# Mutational series of an antibody Fv against a Costars domain-containing protein

Target, Costars domain-containing protein from *Rhizoctonia solani* (the sequence may be one domain of it): MVNTEKEVELLKKEIKRLGEKPPAGQPGIAVVKFGKLVLDERVNNTFEALNNTLRSAKRKGVLTFQGEMLLQGAHNNVDVVLLQDESNEQ

Starting design, an antibody Fv with heavy (HC) and light (LC) variable chains, each numbered sequentially from its first residue: VH: QVQLVQSGAEVKKPGSSVKVSCKAFGGSFKAKSTSWVRQAPGQGLEWMGRIVHFFGLANYAQKFQGRVTLIADKSTNTAYMELSSLRSEDTAVYYCAGYFRRSGQPGSYIWGQGTMVTVSS VL: DIQMTQSPSSLSASVGDRVTITCRASQGIDDDLAWYQQKPEKAPKSLIYAADNLESGVPSRFSGSGSGTDFTLTISSLQPEDFATYYCQQYSSSPYTFGGGTKVEIK

The two are predicted to dock like this:
Amino acid sequence: MVNTEKEVELLKKEIKRLGEKPPAGQPGIAVVKFGKLVLDERVNNTFEALNNTLRSAKRKGVLTFQGEMLLQGAHNNVDVVLLQDESNEQ
Amino acid sequence: QVQLVQSGAEVKKPGSSVKVSCKAFGGSFKAKSTSWVRQAPGQGLEWMGRIVHFFGLANYAQKFQGRVTLIADKSTNTAYMELSSLRSEDTAVYYCAGYFRRSGQPGSYIWGQGTMVTVSS
Amino acid sequence: DIQMTQSPSSLSASVGDRVTITCRASQGIDDDLAWYQQKPEKAPKSLIYAADNLESGVPSRFSGSGSGTDFTLTISSLQPEDFATYYCQQYSSSPYTFGGGTKVEIK
Repeated sequence: MVNTEKEVELLKKEIKRLGEKPPAGQPGIAVVKFGKLVLDERVNNTFEALNNTLRSAKRKGVLTFQGEMLLQGAHNNVDVVLLQDESNEQ
Repeated sequence: QVQLVQSGAEVKKPGSSVKVSCKAFGGSFKAKSTSWVRQAPGQGLEWMGRIVHFFGLANYAQKFQGRVTLIADKSTNTAYMELSSLRSEDTAVYYCAGYFRRSGQPGSYIWGQGTMVTVSS
Repeated sequence: DIQMTQSPSSLSASVGDRVTITCRASQGIDDDLAWYQQKPEKAPKSLIYAADNLESGVPSRFSGSGSGTDFTLTISSLQPEDFATYYCQQYSSSPYTFGGGTKVEIK
């Protein structure tokens, strides 16, 4: 998978698979801890550069997470929140 | 072409620690993750844990939680597994398996040759 | 934890035989399953990933099938070098558990 746009779509699927519904009154479709997402074997094997895919998805408003430090160290408890779920596969 | 070479066999006393190294050679590419698997004499394979190298994050099988630490040193292409509070039932061959991927291609696992750790009481 | 049940635990077969080994997961794992070959005194060798994808360099007589909970490794025409123990492993949910192994002996 070398197409960043395709990788962002795949990332939506993985966040829904691994995540849970946000608490009542909180935005988003699904929430997953950064550590859970990054440590998952399918995720690690699917994405060539997960850090770049996360940055691209955040820039496009597809998901959000706090800060850029996710890409520099162990921030396993930071929430990754899926905001947008329009799929090219529909 | 990529090879994983592990450190040599070790004999340890109960209560001590062991640190096994796993170094990649032949590399135009770097491992994305390293898994650690052990095999007691005459037994099957047992998954211990995995470290994702880019983020430096690891997860472990619960039976090893608190006793195992996985480390990845990207600058030397070396992964380490440290197991503490050794017991006789920790006697096993310890394997590393690295996941290597070239751009645009499926990745694959490369296994090290194994490291025998004997814990004698 | 997801338990992986392999069967049979051992088998004997002649060169040229078709050999089938099964692996059952205690819950759905989609196609997140790998197969390994281990010869005596050697490290495991990866054979198949994602249930049915042959690793590079693995002879075409090996094939995998299945999804969900039931998986099969097939050796279409057993060769003398196929004497080994075979393991499945799921990688859908941590811990990434192995099956108990199937020892294949050549008659």

All structures and all effects on binding described here were computed with a structure prediction model, and none was measured in the laboratory.

## LC S92→G

The first design carried the mutation S92→G in CDR-L3 of LC and was about as good a predicted binder as the reference, here the starting design. S92 had made only marginal contact with target residues R17 and D40, and G92 made no lasting contact at all. The side chain probably contributed little in this pose, so there was little to lose. The reference was unchanged.

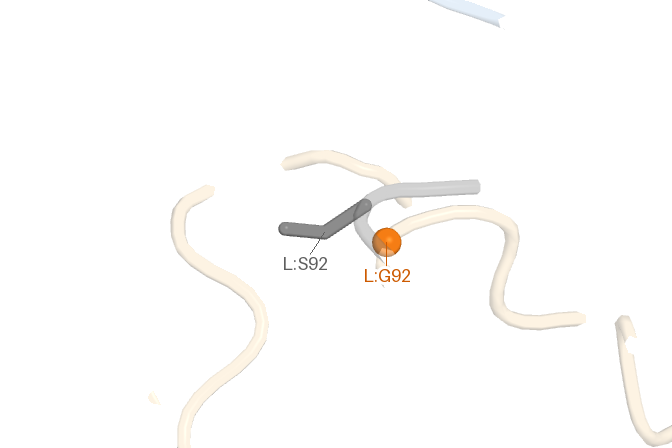
Close-up of LC S92→G, with the old side chain in gray and the new one in orange; no target residue (these are blue where drawn) is close enough to be shown. Each close-up shows one of several predicted models, with close polar atoms joined by dashes; only those that persist from model to model count as bonds in the text.

## HC L57→K/Y99→R/Y109→R

This design combined L57→K in CDR-H2 with Y99→R and Y109→R in CDR-H3, all in HC. It was a far poorer predicted binder than the reference. L57 had packed against target residues F34, V38, L39, A74 and N76, Y99 had rested against N45, and Y109 had hydrogen-bonded to E41. No reliable pose was obtained for the variant, so its new contacts cannot be read. A charged lysine would be expected to suit the largely nonpolar surroundings of L57 badly, but the three mutations came together and the loss cannot be assigned to any one of them. The starting design remained the reference.

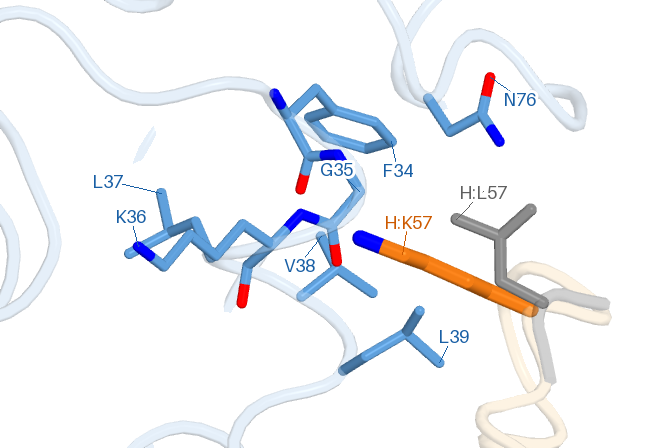
Close-up of HC L57→K, with the variant laid onto the earlier design's pose, near target residues F34, V38, L39 and N76.

## HC F55→T

A single mutation in CDR-H2, F55→T, gave a far poorer predicted binder. In the reference, F55 had packed against target residues F34, V38, N51 and L71, a mostly hydrophobic group. The model gave no dependable placement for T55. Threonine is much smaller than phenylalanine and has no aromatic ring, so it probably could not fill the same space. The reference was kept.

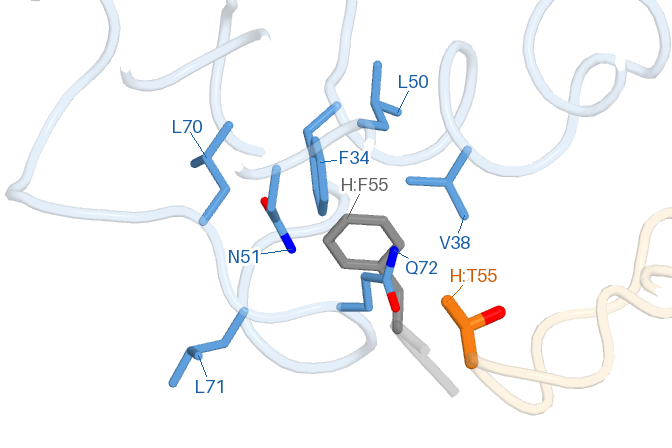
Close-up of HC F55→T near target residues F34, V38, N51 and L71.

## HC R50→Y/LC Y91→N/LC S93→K

Here R50→Y in CDR-H2 of HC was joined by Y91→N and S93→K in CDR-L3 of LC. The design was a better predicted binder and became the new reference, carrying all three mutations forward.

R50 had formed a salt bridge with target residue E41 and a side-chain hydrogen bond to the backbone of L39. Y50 gave up the salt bridge but hydrogen-bonded to the backbones of both L39 and E41 and packed against D40 and E41. On LC, Y91 had packed against E41, whereas N91 hydrogen-bonded to R42 through its own backbone. Position 93 had no lasting target contact before or after. The binder also shifted on the target: HC S33 now hydrogen-bonded to E41 and N45, while HC K32 lost its bond to the backbone of N44. Tyrosine can combine aromatic packing with hydrogen bonding, which may have helped, but this design alone does not separate the three mutations.

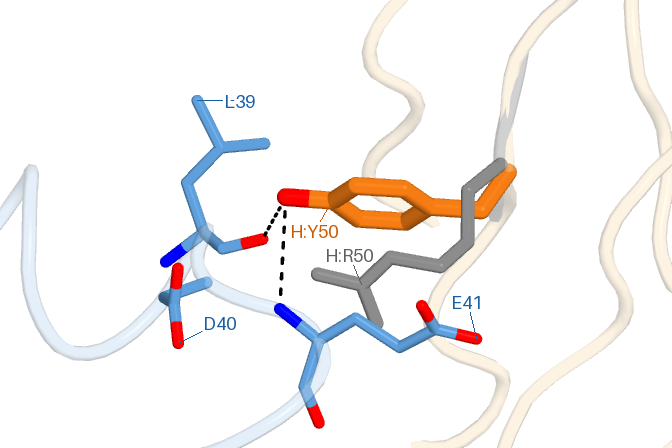
Close-up of HC R50→Y, with the old binder laid onto the new pose, near target residues L39, D40 and E41.

## HC Y50→H/F55→W/LC D32→R

This design changed two CDR-H2 residues of HC, Y50→H and F55→W, and one CDR-L1 residue of LC, D32→R. As a predicted binder it was on a par with the reference, which stayed in place.

H50 kept a hydrogen bond to the backbone of target residue L39 and bonded to E41. W55 packed against F34, V38, N51, L70 and L71, where F55 had touched V38, N44 and Q72. D32 had formed a salt bridge with R42; R32 instead placed a like charge close to it, although the two side chains still packed together. The pose shifted again, and HC S33 exchanged its bonds to E41 and N45 for one to N44. Gains and losses may have offset one another, but the individual effects cannot be separated.

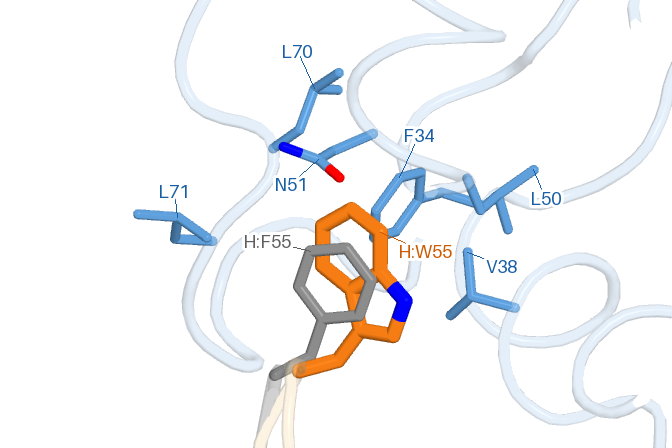
Close-up of HC F55→W, with the old binder laid onto the new pose, near target residues F34, V38, N51, L70 and L71.

## LC D31→I

The mutation D31→I in CDR-L1 of LC gave a better predicted binder, and I31 was carried forward in the new reference. D31 had formed a salt bridge with target residue K13, and I31 made only slight contact with it. Elsewhere, HC K32 gained a hydrogen bond from its backbone to N44. Losing a salt bridge would not normally be expected to help, and the listed contacts do not account for the improvement.

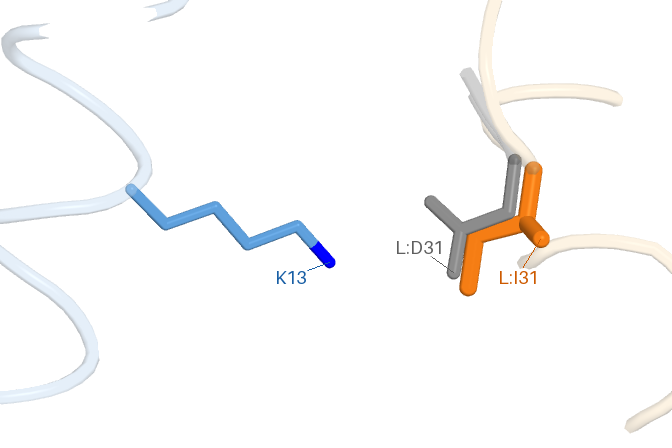
Close-up of LC D31→I near target residue K13.

## LC S92→T

With S92→T in CDR-L3 of LC, the design was a far poorer predicted binder than the reference. The backbone of residue 92 kept its hydrogen bond to target residue R17, and the threonine side chain added packing against the same arginine. The losses lay on HC: the K32 backbone no longer bonded to N44, V52 lost E41, and L57 lost V38. K32 did gain packing against N44 and a side-chain bond to the backbone of F47. The larger side chain may have disturbed the fit, though the contacts do not fully explain so large a drop. S92 was retained.

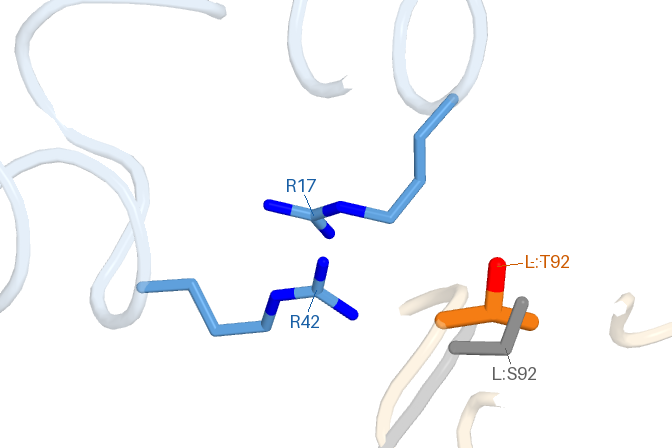
Close-up of LC S92→T near target residues R17 and R42.

## HC K30→I

Replacing K30 with isoleucine in CDR-H1 of HC left the predicted binding essentially unchanged. Neither the lysine nor the isoleucine made a lasting contact with the target, which probably explains why so large a change in polarity had no visible effect. The reference stayed as it was.

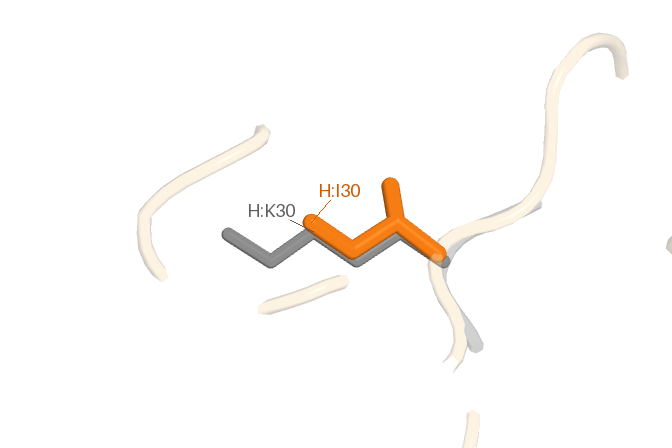
Close-up of HC K30→I, where no target residue is close enough to be drawn.

## HC K32→R/Y50→F/LC D32→E

K32→R in CDR-H1 and Y50→F in CDR-H2 of HC were combined with D32→E in CDR-L1 of LC. The result was a far poorer predicted binder, without a trustworthy pose.

In the reference, K32 bonded to target residue N44 through its backbone and packed against N45, Y50 hydrogen-bonded to the backbones of L39 and E41, and LC D32 formed a salt bridge with R42. The arginine and glutamate preserved the charges of the residues they replaced, but phenylalanine lacks the hydroxyl group of tyrosine and could not keep the side-chain hydrogen bonds of Y50. That loss is a plausible contributor, not an isolated cause. The reference was kept.

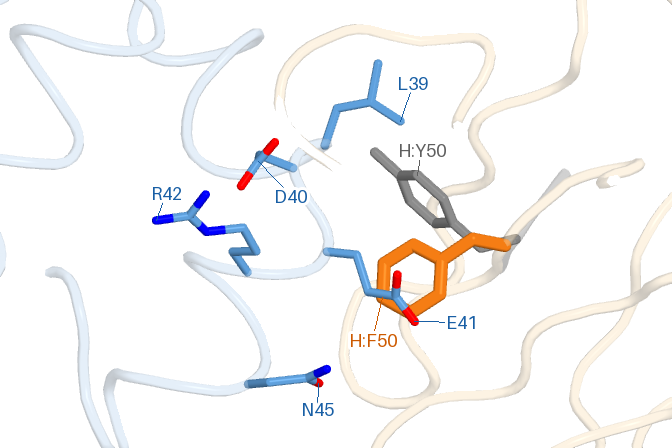
Close-up of HC Y50→F, with the variant laid onto the earlier design's pose, near target residues L39, D40 and E41.

## HC L57→V/Y99→S/LC S92→E

This design joined L57→V in CDR-H2 and Y99→S in CDR-H3 of HC to S92→E in CDR-L3 of LC, and was a poorer predicted binder than the reference.

L57 had packed against target residues V38, L39 and Q72; V57 reached only L39. Y99 had packed against N45, and S99 hydrogen-bonded to it instead. E92 kept the backbone bond to R17 and packed against that residue. Around them, the HC K32 backbone lost N44, V52 lost E41, and R101 lost its bond to the backbone of N45. The smaller side chains at 57 and 99 probably covered less of the target, but no single mutation can be blamed. None was carried forward.

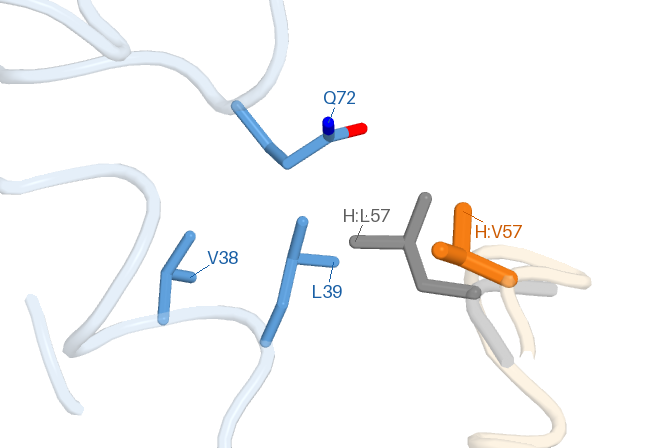
Close-up of HC L57→V near target residues V38, L39 and Q72.

## HC S33→V/Y50→D/Y109→F

Three HC mutations, S33→V in CDR-H1, Y50→D in CDR-H2 and Y109→F in CDR-H3, together produced a far poorer predicted binder. All three original residues had contacted target residue E41: S33 by hydrogen bonding and packing, Y50 by bonding to its backbone and packing, and Y109 by a hydrogen bond. S33 also bonded to N45. The variant had no reliable pose. Valine and phenylalanine side chains cannot form ordinary hydrogen bonds, so part of this network was probably lost, although the design does not show which mutation mattered most. The reference was unchanged.

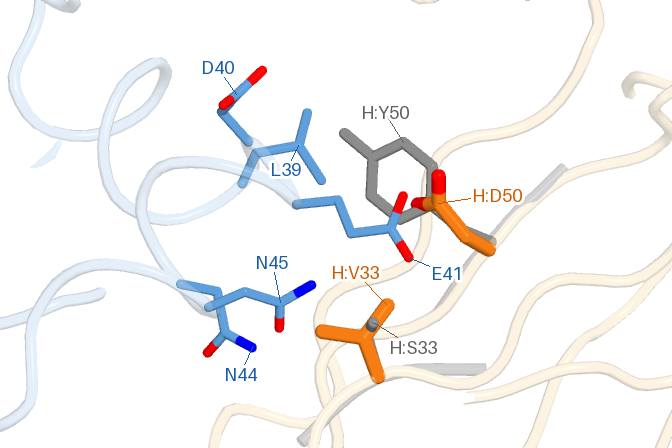
Close-up of HC S33→V/Y50→D, with the variant laid onto the earlier design's pose, near target residues L39, D40, E41, N44 and N45.

## LC N91→Y

The mutation N91→Y in CDR-L3 of LC restored the residue of the starting design at this position, and the design was a far poorer predicted binder. N91 had bonded to target residue R42 through its backbone, while Y91 could not be placed reliably. The bulkier tyrosine probably did not fit the pose that the reference had adopted. As a single change, this showed that the current reference favored N91 over tyrosine, and N91 was kept.

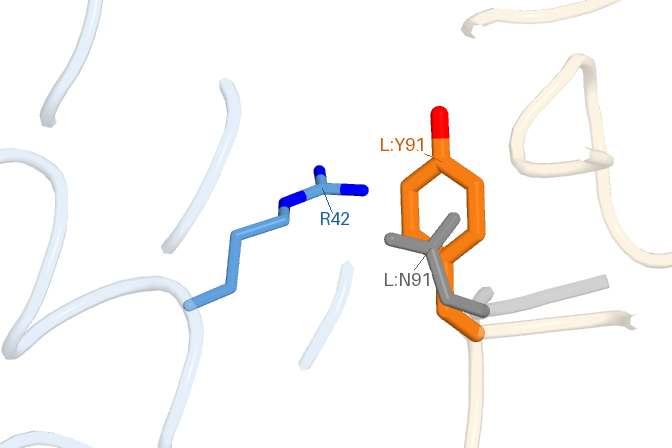
Close-up of LC N91→Y near target residue R42.

## LC D32→G

D32→G in CDR-L1 of LC yielded a predicted binder about equal to the reference. The salt bridge between D32 and target residue R42 disappeared, leaving G32 in only marginal contact, and HC V52 lost its packing against E41. The charge pair therefore seems to have added little to the predicted binding. The reference kept D32.

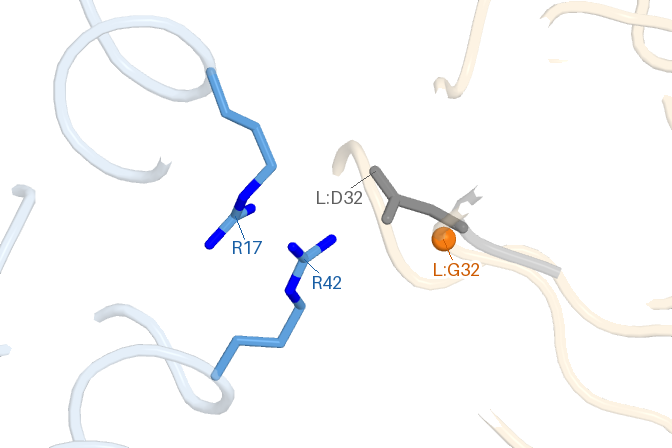
Close-up of LC D32→G near target residues R17 and R42.

## HC Y109→F

On its own, Y109→F in CDR-H3 of HC made the design a far poorer predicted binder. The mutation removes only a hydroxyl group, and with it went the hydrogen bond to target residue E41; F109 touched that residue only lightly. Nearby, the K32 backbone lost its bond to N44, V52 lost E41, and L57 lost V38. The missing hydroxyl is the likeliest source of the drop, since the aromatic ring was retained. Y109 stayed in the reference.

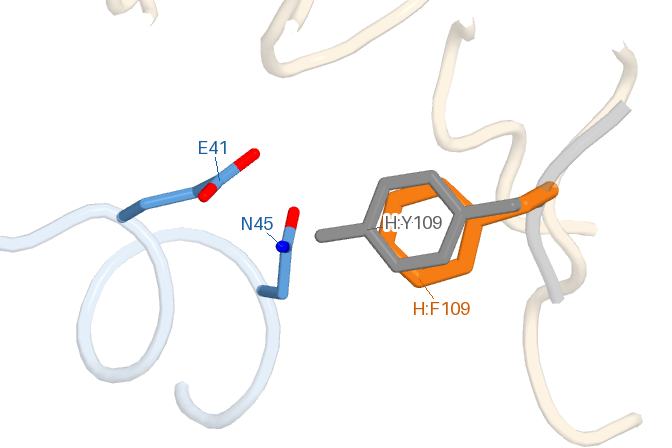
Close-up of HC Y109→F near target residues E41 and N45.

## HC S33→I

S33→I in CDR-H1 of HC was likewise a far poorer predicted binder. S33 had hydrogen-bonded to target residues E41 and N45 and packed against E41, whereas no dependable pose was found with I33. Isoleucine is bulkier and its side chain cannot hydrogen-bond, so it was probably a poor match for these polar neighbors. The serine was retained.

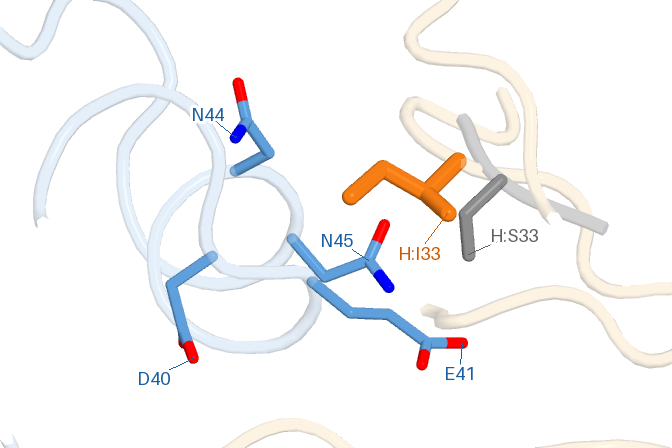
Close-up of HC S33→I near target residues E41, N44 and N45.

## HC Y50→R

Y50→R in CDR-H2 of HC brought back the arginine of the starting design and gave a poorer predicted binder. R50 still bonded to the backbone of target residue L39 and packed against E41, but the bond to the E41 backbone and the packing against D40 were gone. The pose shifted, and HC S33 lost its hydrogen bond to E41, while the K32 side chain gained bonds to the backbones of N44 and F47. Arginine lacks the aromatic ring of tyrosine, which may be why it served less well here despite its charge. Y50 was kept.

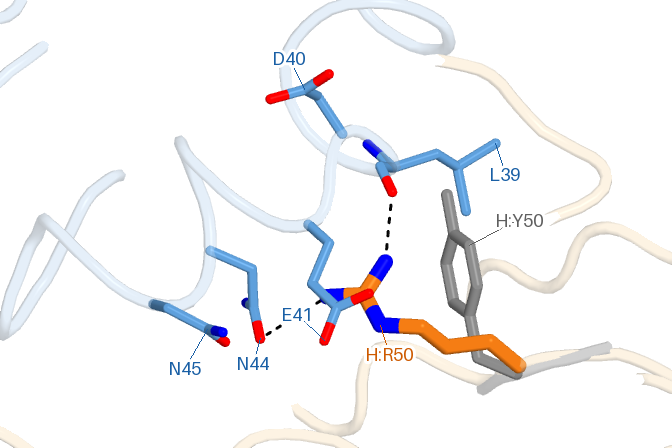
Close-up of HC Y50→R, with the old binder laid onto the new pose, near target residues L39, D40 and E41.

## HC Y99→T/LC D30→Y/LC N91→Q

Y99→T in CDR-H3 of HC was combined with D30→Y in CDR-L1 and N91→Q in CDR-L3 of LC. The design was a far poorer predicted binder with no reliable pose. Y99 had packed against target residue N45, D30 had made slight contact with K13, and N91 had bonded to R42 through its backbone. Threonine offers less surface than tyrosine for packing against N45, but the share of each mutation remains unknown. The reference was unchanged.

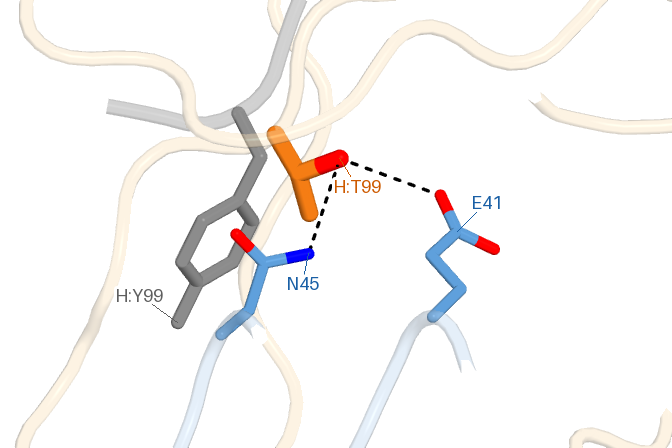
Close-up of HC Y99→T near target residues E41 and N45.

## HC L57→N

With L57→N in CDR-H2 of HC, the design was a better predicted binder than the reference and replaced it. L57 had packed against target residues V38, L39 and Q72. N57 kept only the packing against L39 but added a side-chain hydrogen bond to its backbone. F55 gained contact with L39, and S103 gained a hydrogen bond to E48. In exchange, Y50 lost its bond to the L39 backbone and its packing against D40, and LC Y96 lost a bond to D40. The new polar contact of the asparagine probably outweighed the lost hydrophobic packing.

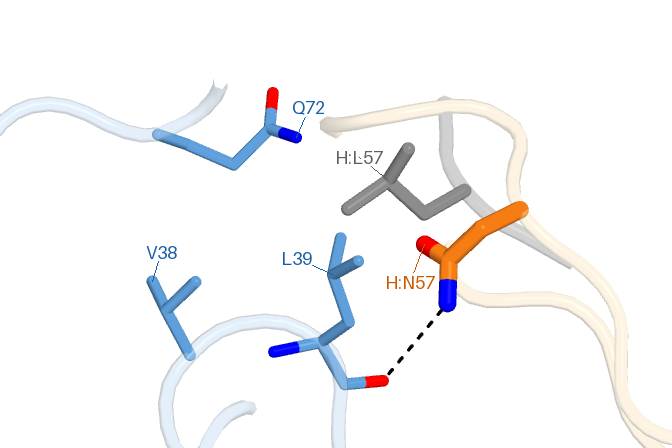
Close-up of HC L57→N near target residues V38, L39 and Q72.

## Final design

The overall best was this last design, which differed from the starting one by HC R50→Y/L57→N and LC D31→I/Y91→N/S93→K. It was a far better predicted binder than the starting design, though its modelled interface carried only moderate confidence.

Final design (HC and LC): VH: QVQLVQSGAEVKKPGSSVKVSCKAFGGSFKAKSTSWVRQAPGQGLEWMGYIVHFFGNANYAQKFQGRVTLIADKSTNTAYMELSSLRSEDTAVYYCAGYFRRSGQPGSYIWGQGTMVTVSS VL: DIQMTQSPSSLSASVGDRVTITCRASQGIDIDLAWYQQKPEKAPKSLIYAADNLESGVPSRFSGSGSGTDFTLTISSLQPEDFATYYCQQNSKSPYTFGGGTKVEIK

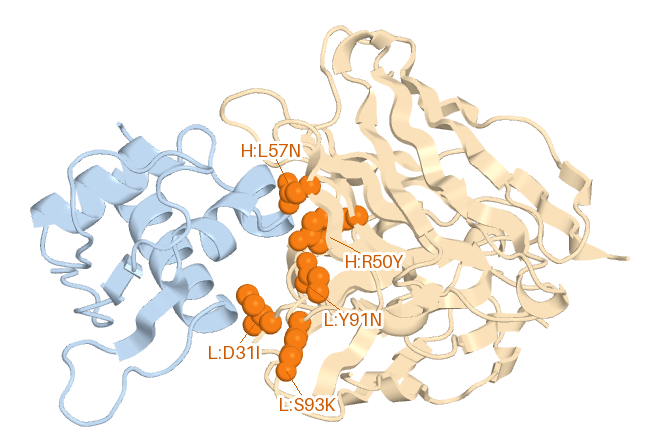
The whole final complex, with the target in pale blue, the binder in pale orange and the side chains that differ from the starting design as orange spheres.

## What this target wants from a binder

The predictions favored a heavy chain that met the target's 38–48 stretch mainly with polar and aromatic side chains. Around E41, they favored serine at HC 33 and tyrosine at HC 109, where even the loss of a hydroxyl was costly. Tyrosine was preferred to arginine at HC 50; histidine appeared tolerable there, but was seen only alongside other mutations. HC 55 needed a large side chain beside V38 and its neighbors: threonine failed, while tryptophan was accepted in a combination. At HC 57, asparagine, able to bond to the L39 backbone, surpassed leucine.

Tyrosine at HC 99 packed against N45, and every design that replaced it was poorer, but always with other mutations present. HC R101, S103 and G104 contacted N45, T46 and E48 in the final model and were never varied, so their importance is untested.

On the light chain, the predictions favored asparagine over tyrosine at position 91 and a small residue at 92, where threonine was harmful. Isoleucine at 31 helped for reasons the contacts do not show. The salt bridge from LC D32 to R42 looked dispensable, and HC K30, away from the target, could be changed freely to isoleucine. Most to be avoided were aliphatic side chains at HC 33, loss of the hydroxyl at HC 109, and added bulk at LC 91 or 92.